The target was a helix-turn-helix type 11 domain-containing protein from Gammaproteobacteria.

Target sequence: MSEHSKTKTSFYRRLYVAWLISQGANSVPKIIETTGMPRRTAQDTLAAIHELDIDMENTNGTYRVVNWGAVNQSWVDTHIQQIRNVLGYP

Starting nanobody, numbered sequentially along the chain: QWQLVESGGGLVQAGGSLRLSCTASGFTFSTYNMGWYRQTAGNEREWVAFILTDGFTLYADSVKGRFTISRDNAKNTVYLQMNSLKPEDTAVYYCATRKVGFGGELSWGQGTPVTVSS

Computed backbone of the complex, before any changes:
């Protein structure tokens, strides 16, 4: 059962959405369809990813990750099960 | 009544292959996303793969390049082709879908056991 802070869950959600984009789930509809999150949550998360210094491009609603910045992408890739568990995503 | 029935599990040696099937009934299969999950004793179920209604696929890092999810909407069936199997792939495999749309609880099958011997 997850008892994680809002700070951690917000941080992990941004990591998860950036990861989804990197895997080709690169639009708001795809992110919603993959995660089940509300549209507003997906949009707010996308808008907040830059706060981690992850650079993204948006071309007509299609996103791609340009630069992971200070975030270790390999750690995200290998810990995605943990990230999903923290977020409560099935 | 929603029903998901997995099949195709068994014992296989490392390096081998298995194809799992999951047949769905009681709902409009073509309009739901499907996924495969697996669980080892004493652990939480872990996600393996998703396939969306438009055919988009997504894989956990641990199976990427070895496993392929596919669907046949005419047969109400989702498949998991598992190649280059490793002992750590040993688990009970479940198919799943969301019963109440995108944000609801997953509806699970009964599972099919897979054992990969070294």
């Amino acid at each position: 059962m997850s008892e994680h802070s809002k700070t951690k869950t917000s941080f992990y959600r941004r990591l998860y959405v950036a990861w989804l984009i990197s895997q080709g789930a690169n639009s708001v509809p795809k992110i919603i369809e993959t995660t089940g999150m509300p549209r507003r949550t997906a949009q707010d998360t996308l808008a907040a990813i830059h706060e981690l210094d992850i650079d993204m491009e948006n071309t007509n609603g299609t996103y791609r990750v340009v630069n992971w910045g200070a975030v270790n992408q390999s750690w995200v890739d290998t810990h995605i099960q943990q990230i999903r568990n923290v977020l409560g995503y099935p | 009544q929603w029903q998901l029935v997995e099949s195709g599990g068994g014992l296989v040696q490392a390096g081998g292959s298995l194809r799992l099937s999951c047949t769905a009934s009681g709902f409009t299969f073509s309009t739901y996303n499907m996924g495969w999950y697996r669980q080892t004793a004493g652990n939480e179920r872990e996600w393996v793969a998703f396939i969306l209604t438009d055919g988009f696929t997504l894989y956990a890092d641990s199976v990427k390049g070895r496993f392929t999810i596919s669907r046949d909407n005419a047969k109400n069936t989702v498949y998991l082709q598992m190649n280059s199997l490793k002992p750590e792939d040993t688990a009970v495999y479940y198919c799943a879908t969301r019963k109440v749309g995108f944000g609801g609880e997953l509806s699970w099958g009964q599972g099919t056991p897979v054992t990969v011997s070294s």

All structures and outcomes here were computed, and none was confirmed by experiment.

The first variant carried p.Met34Thr in the binder's CDR1. Predicted affinity for the target improved. Neither methionine nor threonine made steady contact with the target, so the effect was probably indirect. Binder Thr53 gained a backbone hydrogen bond and packing with target Glu33, while binder Asp61 stopped pressing against the like-charged target Asp77. This variant became the parent, the design on which further mutations were made.

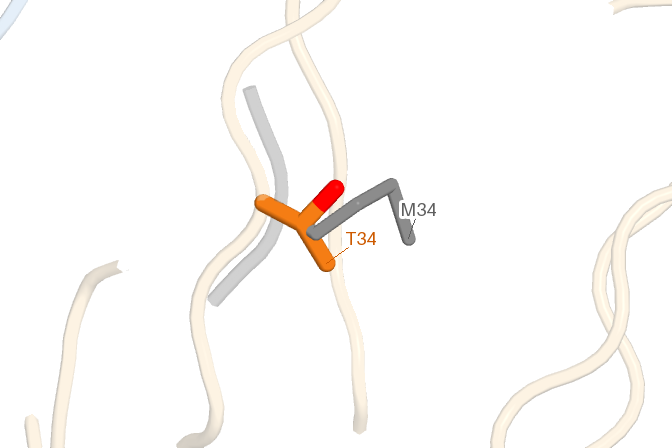
The p.Met34Thr site, with the old side chain gray and the new one orange; target residues, blue in close-ups, are too distant to appear here. Only one of the repeated predictions is pictured each time, with dashes for its possible hydrogen bonds; a bond that most other predictions lack is treated as absent in the text.

With p.Phe50Tyr in CDR2, the binder was expected to bind less tightly than the parent. Phenylalanine had rested against target Thr34 and Arg84, whereas tyrosine kept only the Thr34 contact. The added hydroxyl may have been hard to accommodate there, and Phe50 stayed.

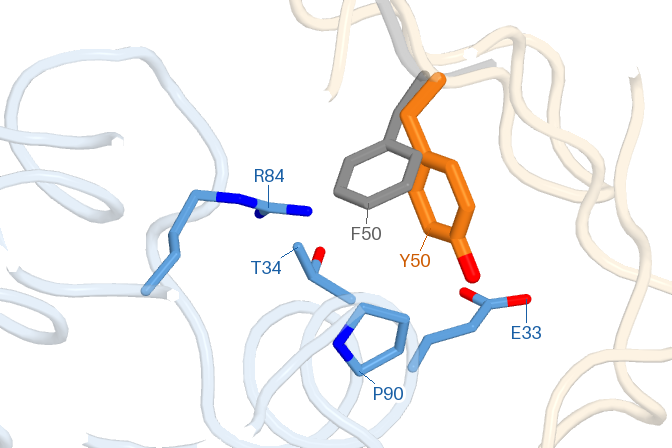
The p.Phe50Tyr site with target Glu33, Thr34, Arg84 and Pro90.

Next came p.Phe56Tyr, also in CDR2. The computed verdict was a large loss. The parent's ring lay against Gly24 and Ala25 in a target loop, but the variant could not be placed reliably on the target. A hydroxyl may suit this small, largely nonpolar patch poorly, although no dependable contacts were available to show it.

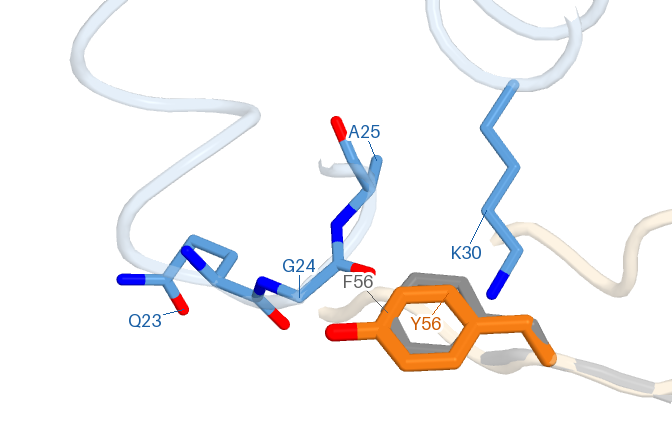
The p.Phe56Tyr variant laid onto the parent's pose, with target Gln23, Gly24, Ala25 and Lys30.

Consider p.Thr53Arg in CDR2. Relative to the parent, predicted affinity was lowered. Threonine had packed against target Glu33 and hydrogen-bonded to it through both backbone and side chain. Arginine replaced all this with a salt bridge. Binder Arg98 reached target Pro90, but binder Leu52 and Val100 lost their contacts with target Lys30 and Glu33, respectively. A flexible charge pair apparently could not make up for threonine's close fit.

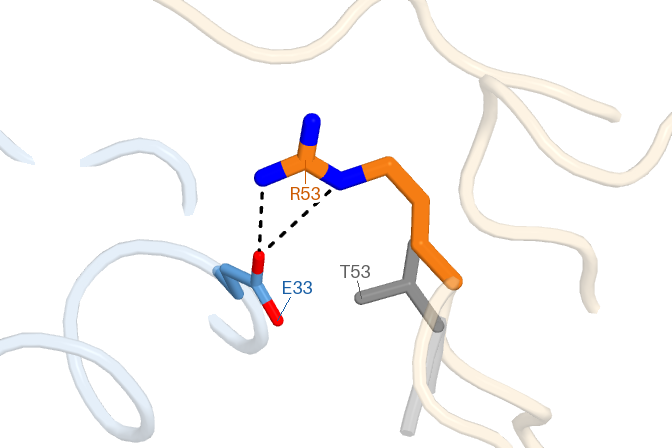
The p.Thr53Arg site with target Glu33.

The p.Leu106Ala form of the binder was predicted to grip the target about as tightly as the parent. Shortening this CDR3 side chain removed its contact with target Pro90. Meanwhile, binder Arg98 settled against that proline and hydrogen-bonded to the backbone of target Thr35, which may have compensated. The mutation was not carried forward.

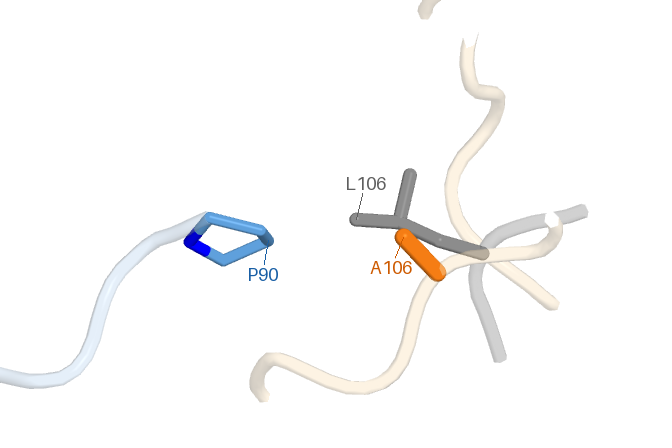
The p.Leu106Ala site with target Pro90.

The binder was then changed by p.Asn33Lys in CDR1, with essentially no net effect on modelled binding. Asparagine had touched target Glu33 and hydrogen-bonded to its backbone, while the longer lysine bonded to the backbones of target Thr34 and Pro90. Binder Leu58 gained contact with target Trp19 as binder Phe50 lost contact with target Arg84. These exchanges seemed to cancel, and the parent was retained.

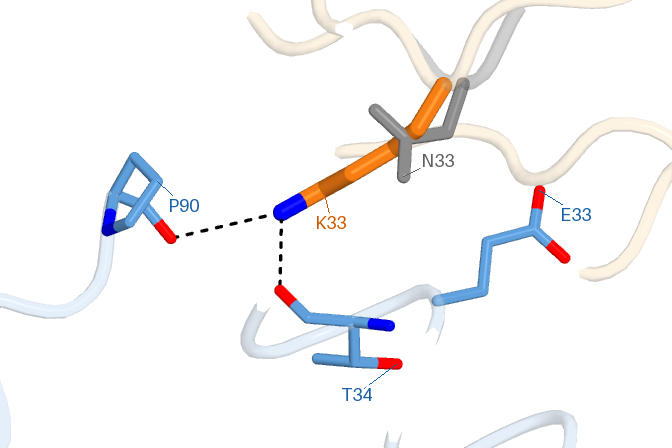
The p.Asn33Lys site with target Glu33, Thr34 and Pro90.

The next variant carried p.Asp54Gln in CDR2. Predicted affinity worsened. Aspartate had formed a salt bridge with target Lys30, but the neutral glutamine only grazed Lys30 and Glu33. Binder Leu52 also lost its contact with that lysine, suggesting that the negative charge both attracted it and held it in place for packing.

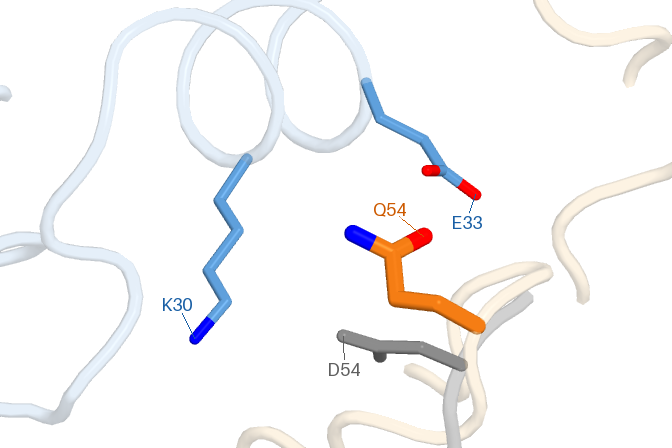
The p.Asp54Gln site with target Lys30 and Glu33.

With p.Leu52Asp in CDR2, the binder was expected to bind far less tightly. Leucine had lain against target Lys30 and Glu33, and the variant yielded no trustworthy binding arrangement. Although charged at their tips, lysine and glutamate have hydrocarbon stems that a leucine can cover. Aspartate probably gave up that packing while bringing a negative charge close to the glutamate.

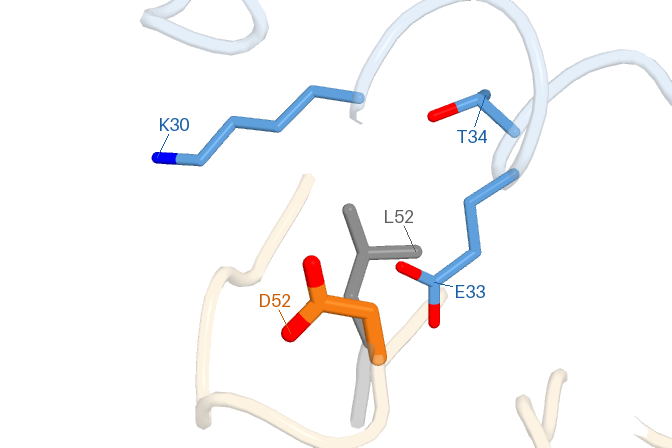
The p.Leu52Asp variant laid onto the parent's pose, with target Lys30, Glu33 and Thr34.

At the same position came p.Leu52Val. The computed verdict was a loss. Valine still touched target Glu33 but no longer reached Lys30, and neighbouring binder Thr53 lost its hydrogen bonds to Glu33. Binder Phe50 traded target Arg84 for Glu33, and binder Phe56 picked up Lys30. Hydrophobic character alone seemed insufficient without leucine's reach, and Leu52 stayed.

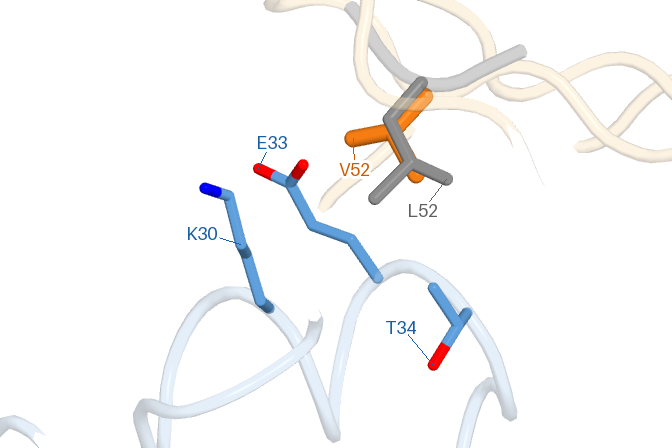
The p.Leu52Val site with target Lys30, Glu33 and Thr34.

Consider p.Val100Ala in CDR3. Relative to the parent, predicted affinity was raised. Valine had packed against target Glu33, which alanine merely brushed. Binder Asn33 exchanged its packing and its bond to the Glu33 backbone for a hydrogen bond to that residue's side chain. Binder Leu52 shifted from target Lys30 to target Thr34, and binder Phe56 met Lys30. The smaller residue may have let its neighbours settle better around the glutamate. This variant became the parent, with p.Met34Thr retained.

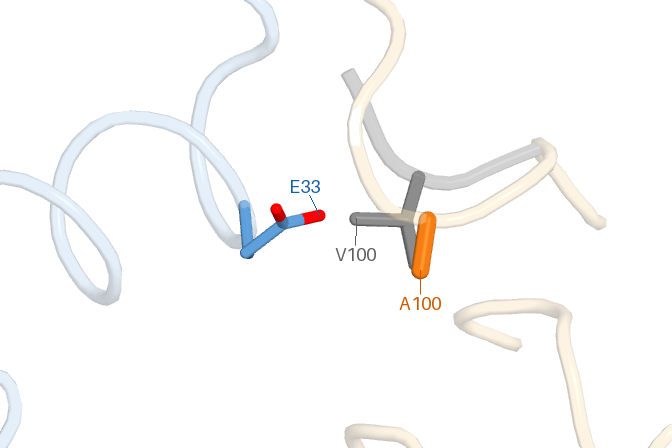
The p.Val100Ala site with target Glu33.

The p.Ala100Pro form was predicted to grip the target less tightly than its new parent. Alanine's light touch on target Glu33 disappeared, as did the hydrogen bond from the backbone of binder Gly101 to that glutamate. Binder Asn33 reverted to its earlier contacts and Phe56 left target Lys30, though binder Thr53 gained a backbone bond to Glu33. Proline's rigid ring plausibly bent the loop unfavourably, and Ala100 was kept.

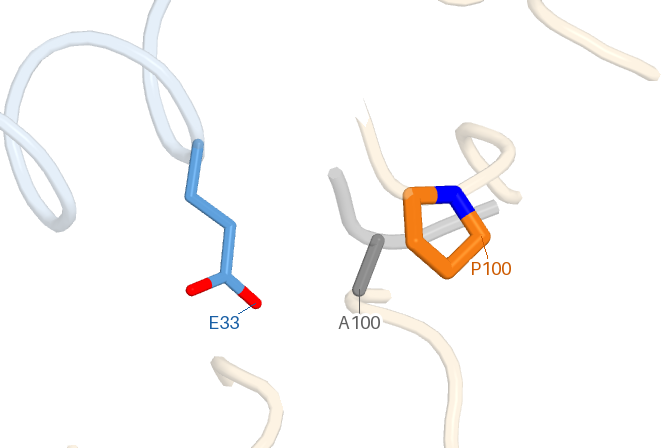
The p.Ala100Pro site with target Glu33.

The binder was next changed by p.Leu52Arg in CDR2. What followed was severe impairment of modelled binding. In this parent, leucine sat against target Glu33 and Thr34, whereas arginine left the binder without a credible placement. Despite the chance of pairing with the glutamate, a long, charged side chain probably did not fit a site suited to nonpolar packing.

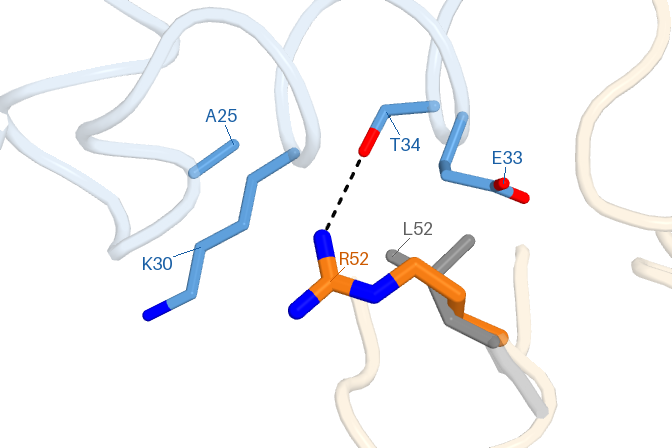
The p.Leu52Arg site with target Ala25, Lys30, Glu33 and Thr34.

Another CDR2 variant carried p.Phe56Asp. Predicted affinity worsened sharply. Phenylalanine had covered target Gly24, Ala25 and Lys30, and with aspartate no reliable complex emerged, even with a lysine nearby to offer a salt bridge. Together with the tyrosine result, this suggested a preference for a wholly nonpolar ring.

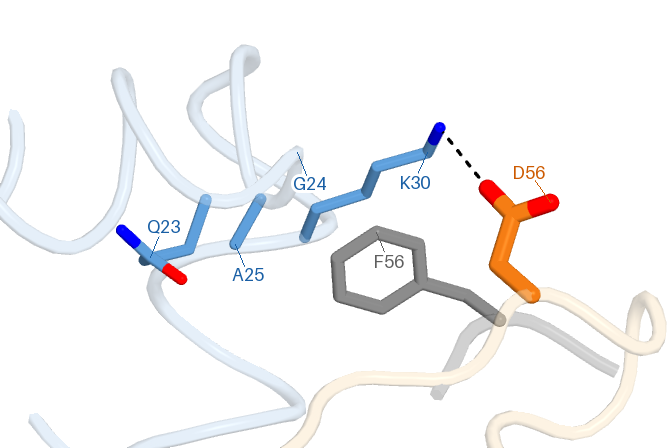
The p.Phe56Asp site with target Gln23, Gly24, Ala25 and Lys30.

With p.Gly101His in CDR3, the binder was expected to bind about as tightly as the parent. Histidine preserved glycine's backbone hydrogen bond to target Glu33 and added another through its side chain. The extra bond may only have repaid the cost of removing water from the polar groups. Gly101 stayed.

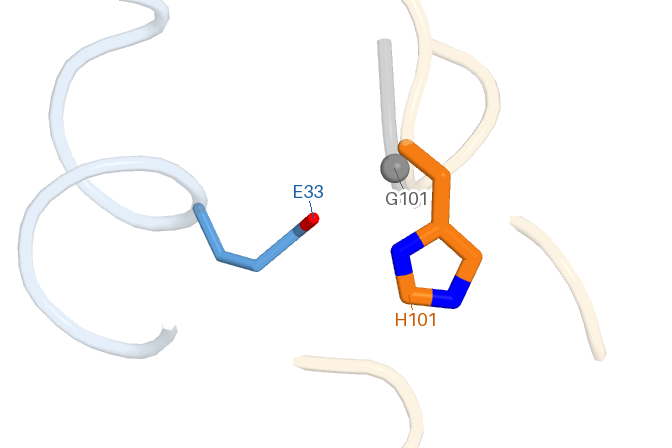
The p.Gly101His site with target Glu33.

Next came p.Asn33Tyr in CDR1. The computed verdict was a gain. Asparagine's hydrogen bond to target Glu33 gave way to a ring lying against target Glu33 and Thr34. Binder Thr53 gained backbone and side-chain hydrogen bonds to Glu33, and binder Leu52 moved from target Thr34 back to Lys30. Binder Phe56 lost that lysine, and binder Tyr37 lost its bond to the backbone of target Pro90. Broader packing and the Thr53 bonds apparently outweighed these losses, and this variant became the parent.

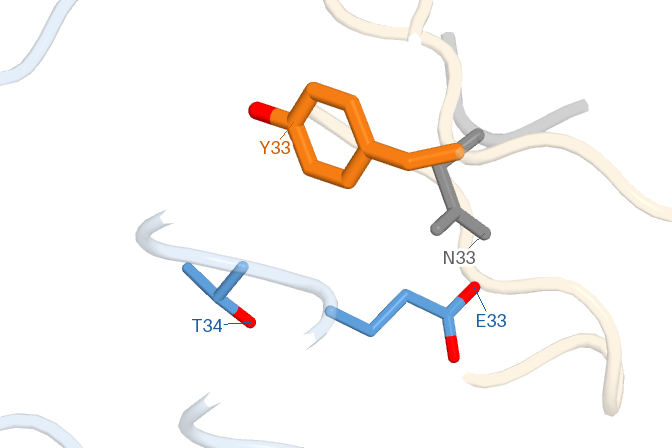
The p.Asn33Tyr site with target Glu33 and Thr34.

Consider p.Arg98Leu in CDR3. Relative to the parent, predicted affinity was lowered. Arginine had hydrogen-bonded to the backbones of target Glu33 and Thr34 and rested against Gly36. Leucine, whose side chain cannot donate hydrogen bonds, only skimmed target Glu33, Thr35 and Gly36. Among other losses, binder Gly104 gave up its backbone bond to Gly36. New hydrogen bonds from binder Glu44 to target Asn85 and from binder Lys64 to target Gln23 evidently did not compensate.

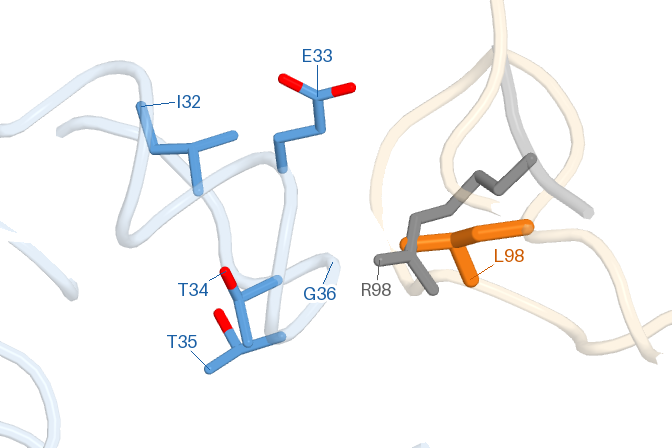
The p.Arg98Leu site with target Ile32, Glu33, Thr34, Thr35 and Gly36.

The p.Arg98Glu form was predicted to grip the target far less tightly. Its position on the target was too uncertain for contacts to be read. Arginine had bonded to backbone oxygens at the end of a target helix, where partial negative charge gathers. Glutamate could not donate those bonds and was probably repelled, both by the oxygens and by target Glu33. Arg98 was retained.

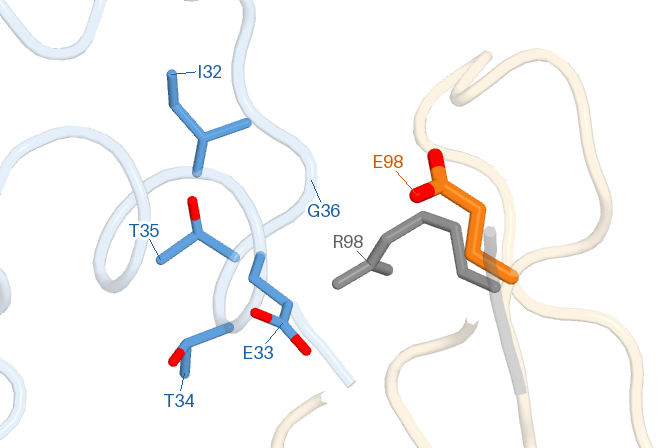
The p.Arg98Glu variant laid onto the parent's pose, with target Ile32, Glu33, Thr34, Thr35 and Gly36.

The best design combined p.Asn33Tyr, p.Met34Thr and p.Val100Ala. It was predicted to bind far better than the starting nanobody, and its interface was modelled with confidence.

Final sequence: QWQLVESGGGLVQAGGSLRLSCTASGFTFSTYYTGWYRQTAGNEREWVAFILTDGFTLYADSVKGRFTISRDNAKNTVYLQMNSLKPEDTAVYYCATRKAGFGGELSWGQGTPVTVSS

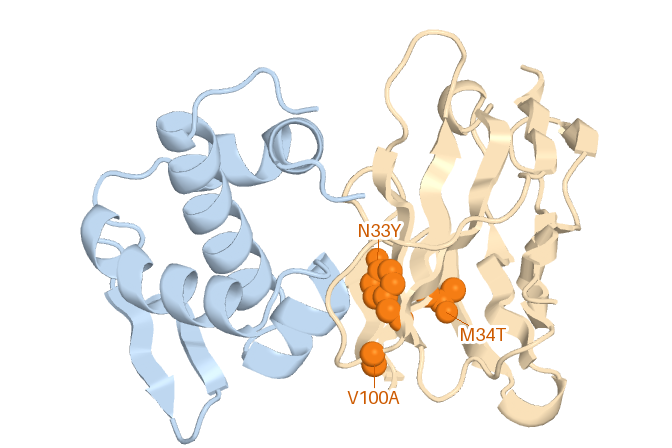
The whole final complex, with the target pale blue, the binder pale orange and the side chains that differ from the start as orange spheres.

The predictions favoured a binder that fitted closely around the target stretch from Lys30 to Gly36, centred on Glu33. In the binder's CDR2, that meant leucine at 52 for nonpolar reach, threonine at 53 for short hydrogen bonds to target Glu33, and aspartate at 54 to pair with target Lys30. Phenylalanine was preferred at binder position 50, against target Thr34, and at 56, against target Gly24 and Ala25. In CDR1, tyrosine at 33 supplied packing, and threonine at 34 seemed to help indirectly. In CDR3, the predictions favoured arginine at 98 to bond to the target backbone and a small alanine at 100.

Around this core, binder Trp47 and Leu58 lay against target Trp19, and binder Tyr37 and Trp108 against target Pro90, although none of these was varied. Binder positions 101 and 106 each tolerated the one substitution tried. The predictions argued against adding hydroxyls at binder positions 50 and 56, placing a charge at 52 or an acid at 56, shortening Leu52, putting arginine at 53 or proline at 100, neutralising Asp54, and removing or reversing the positive charge of Arg98.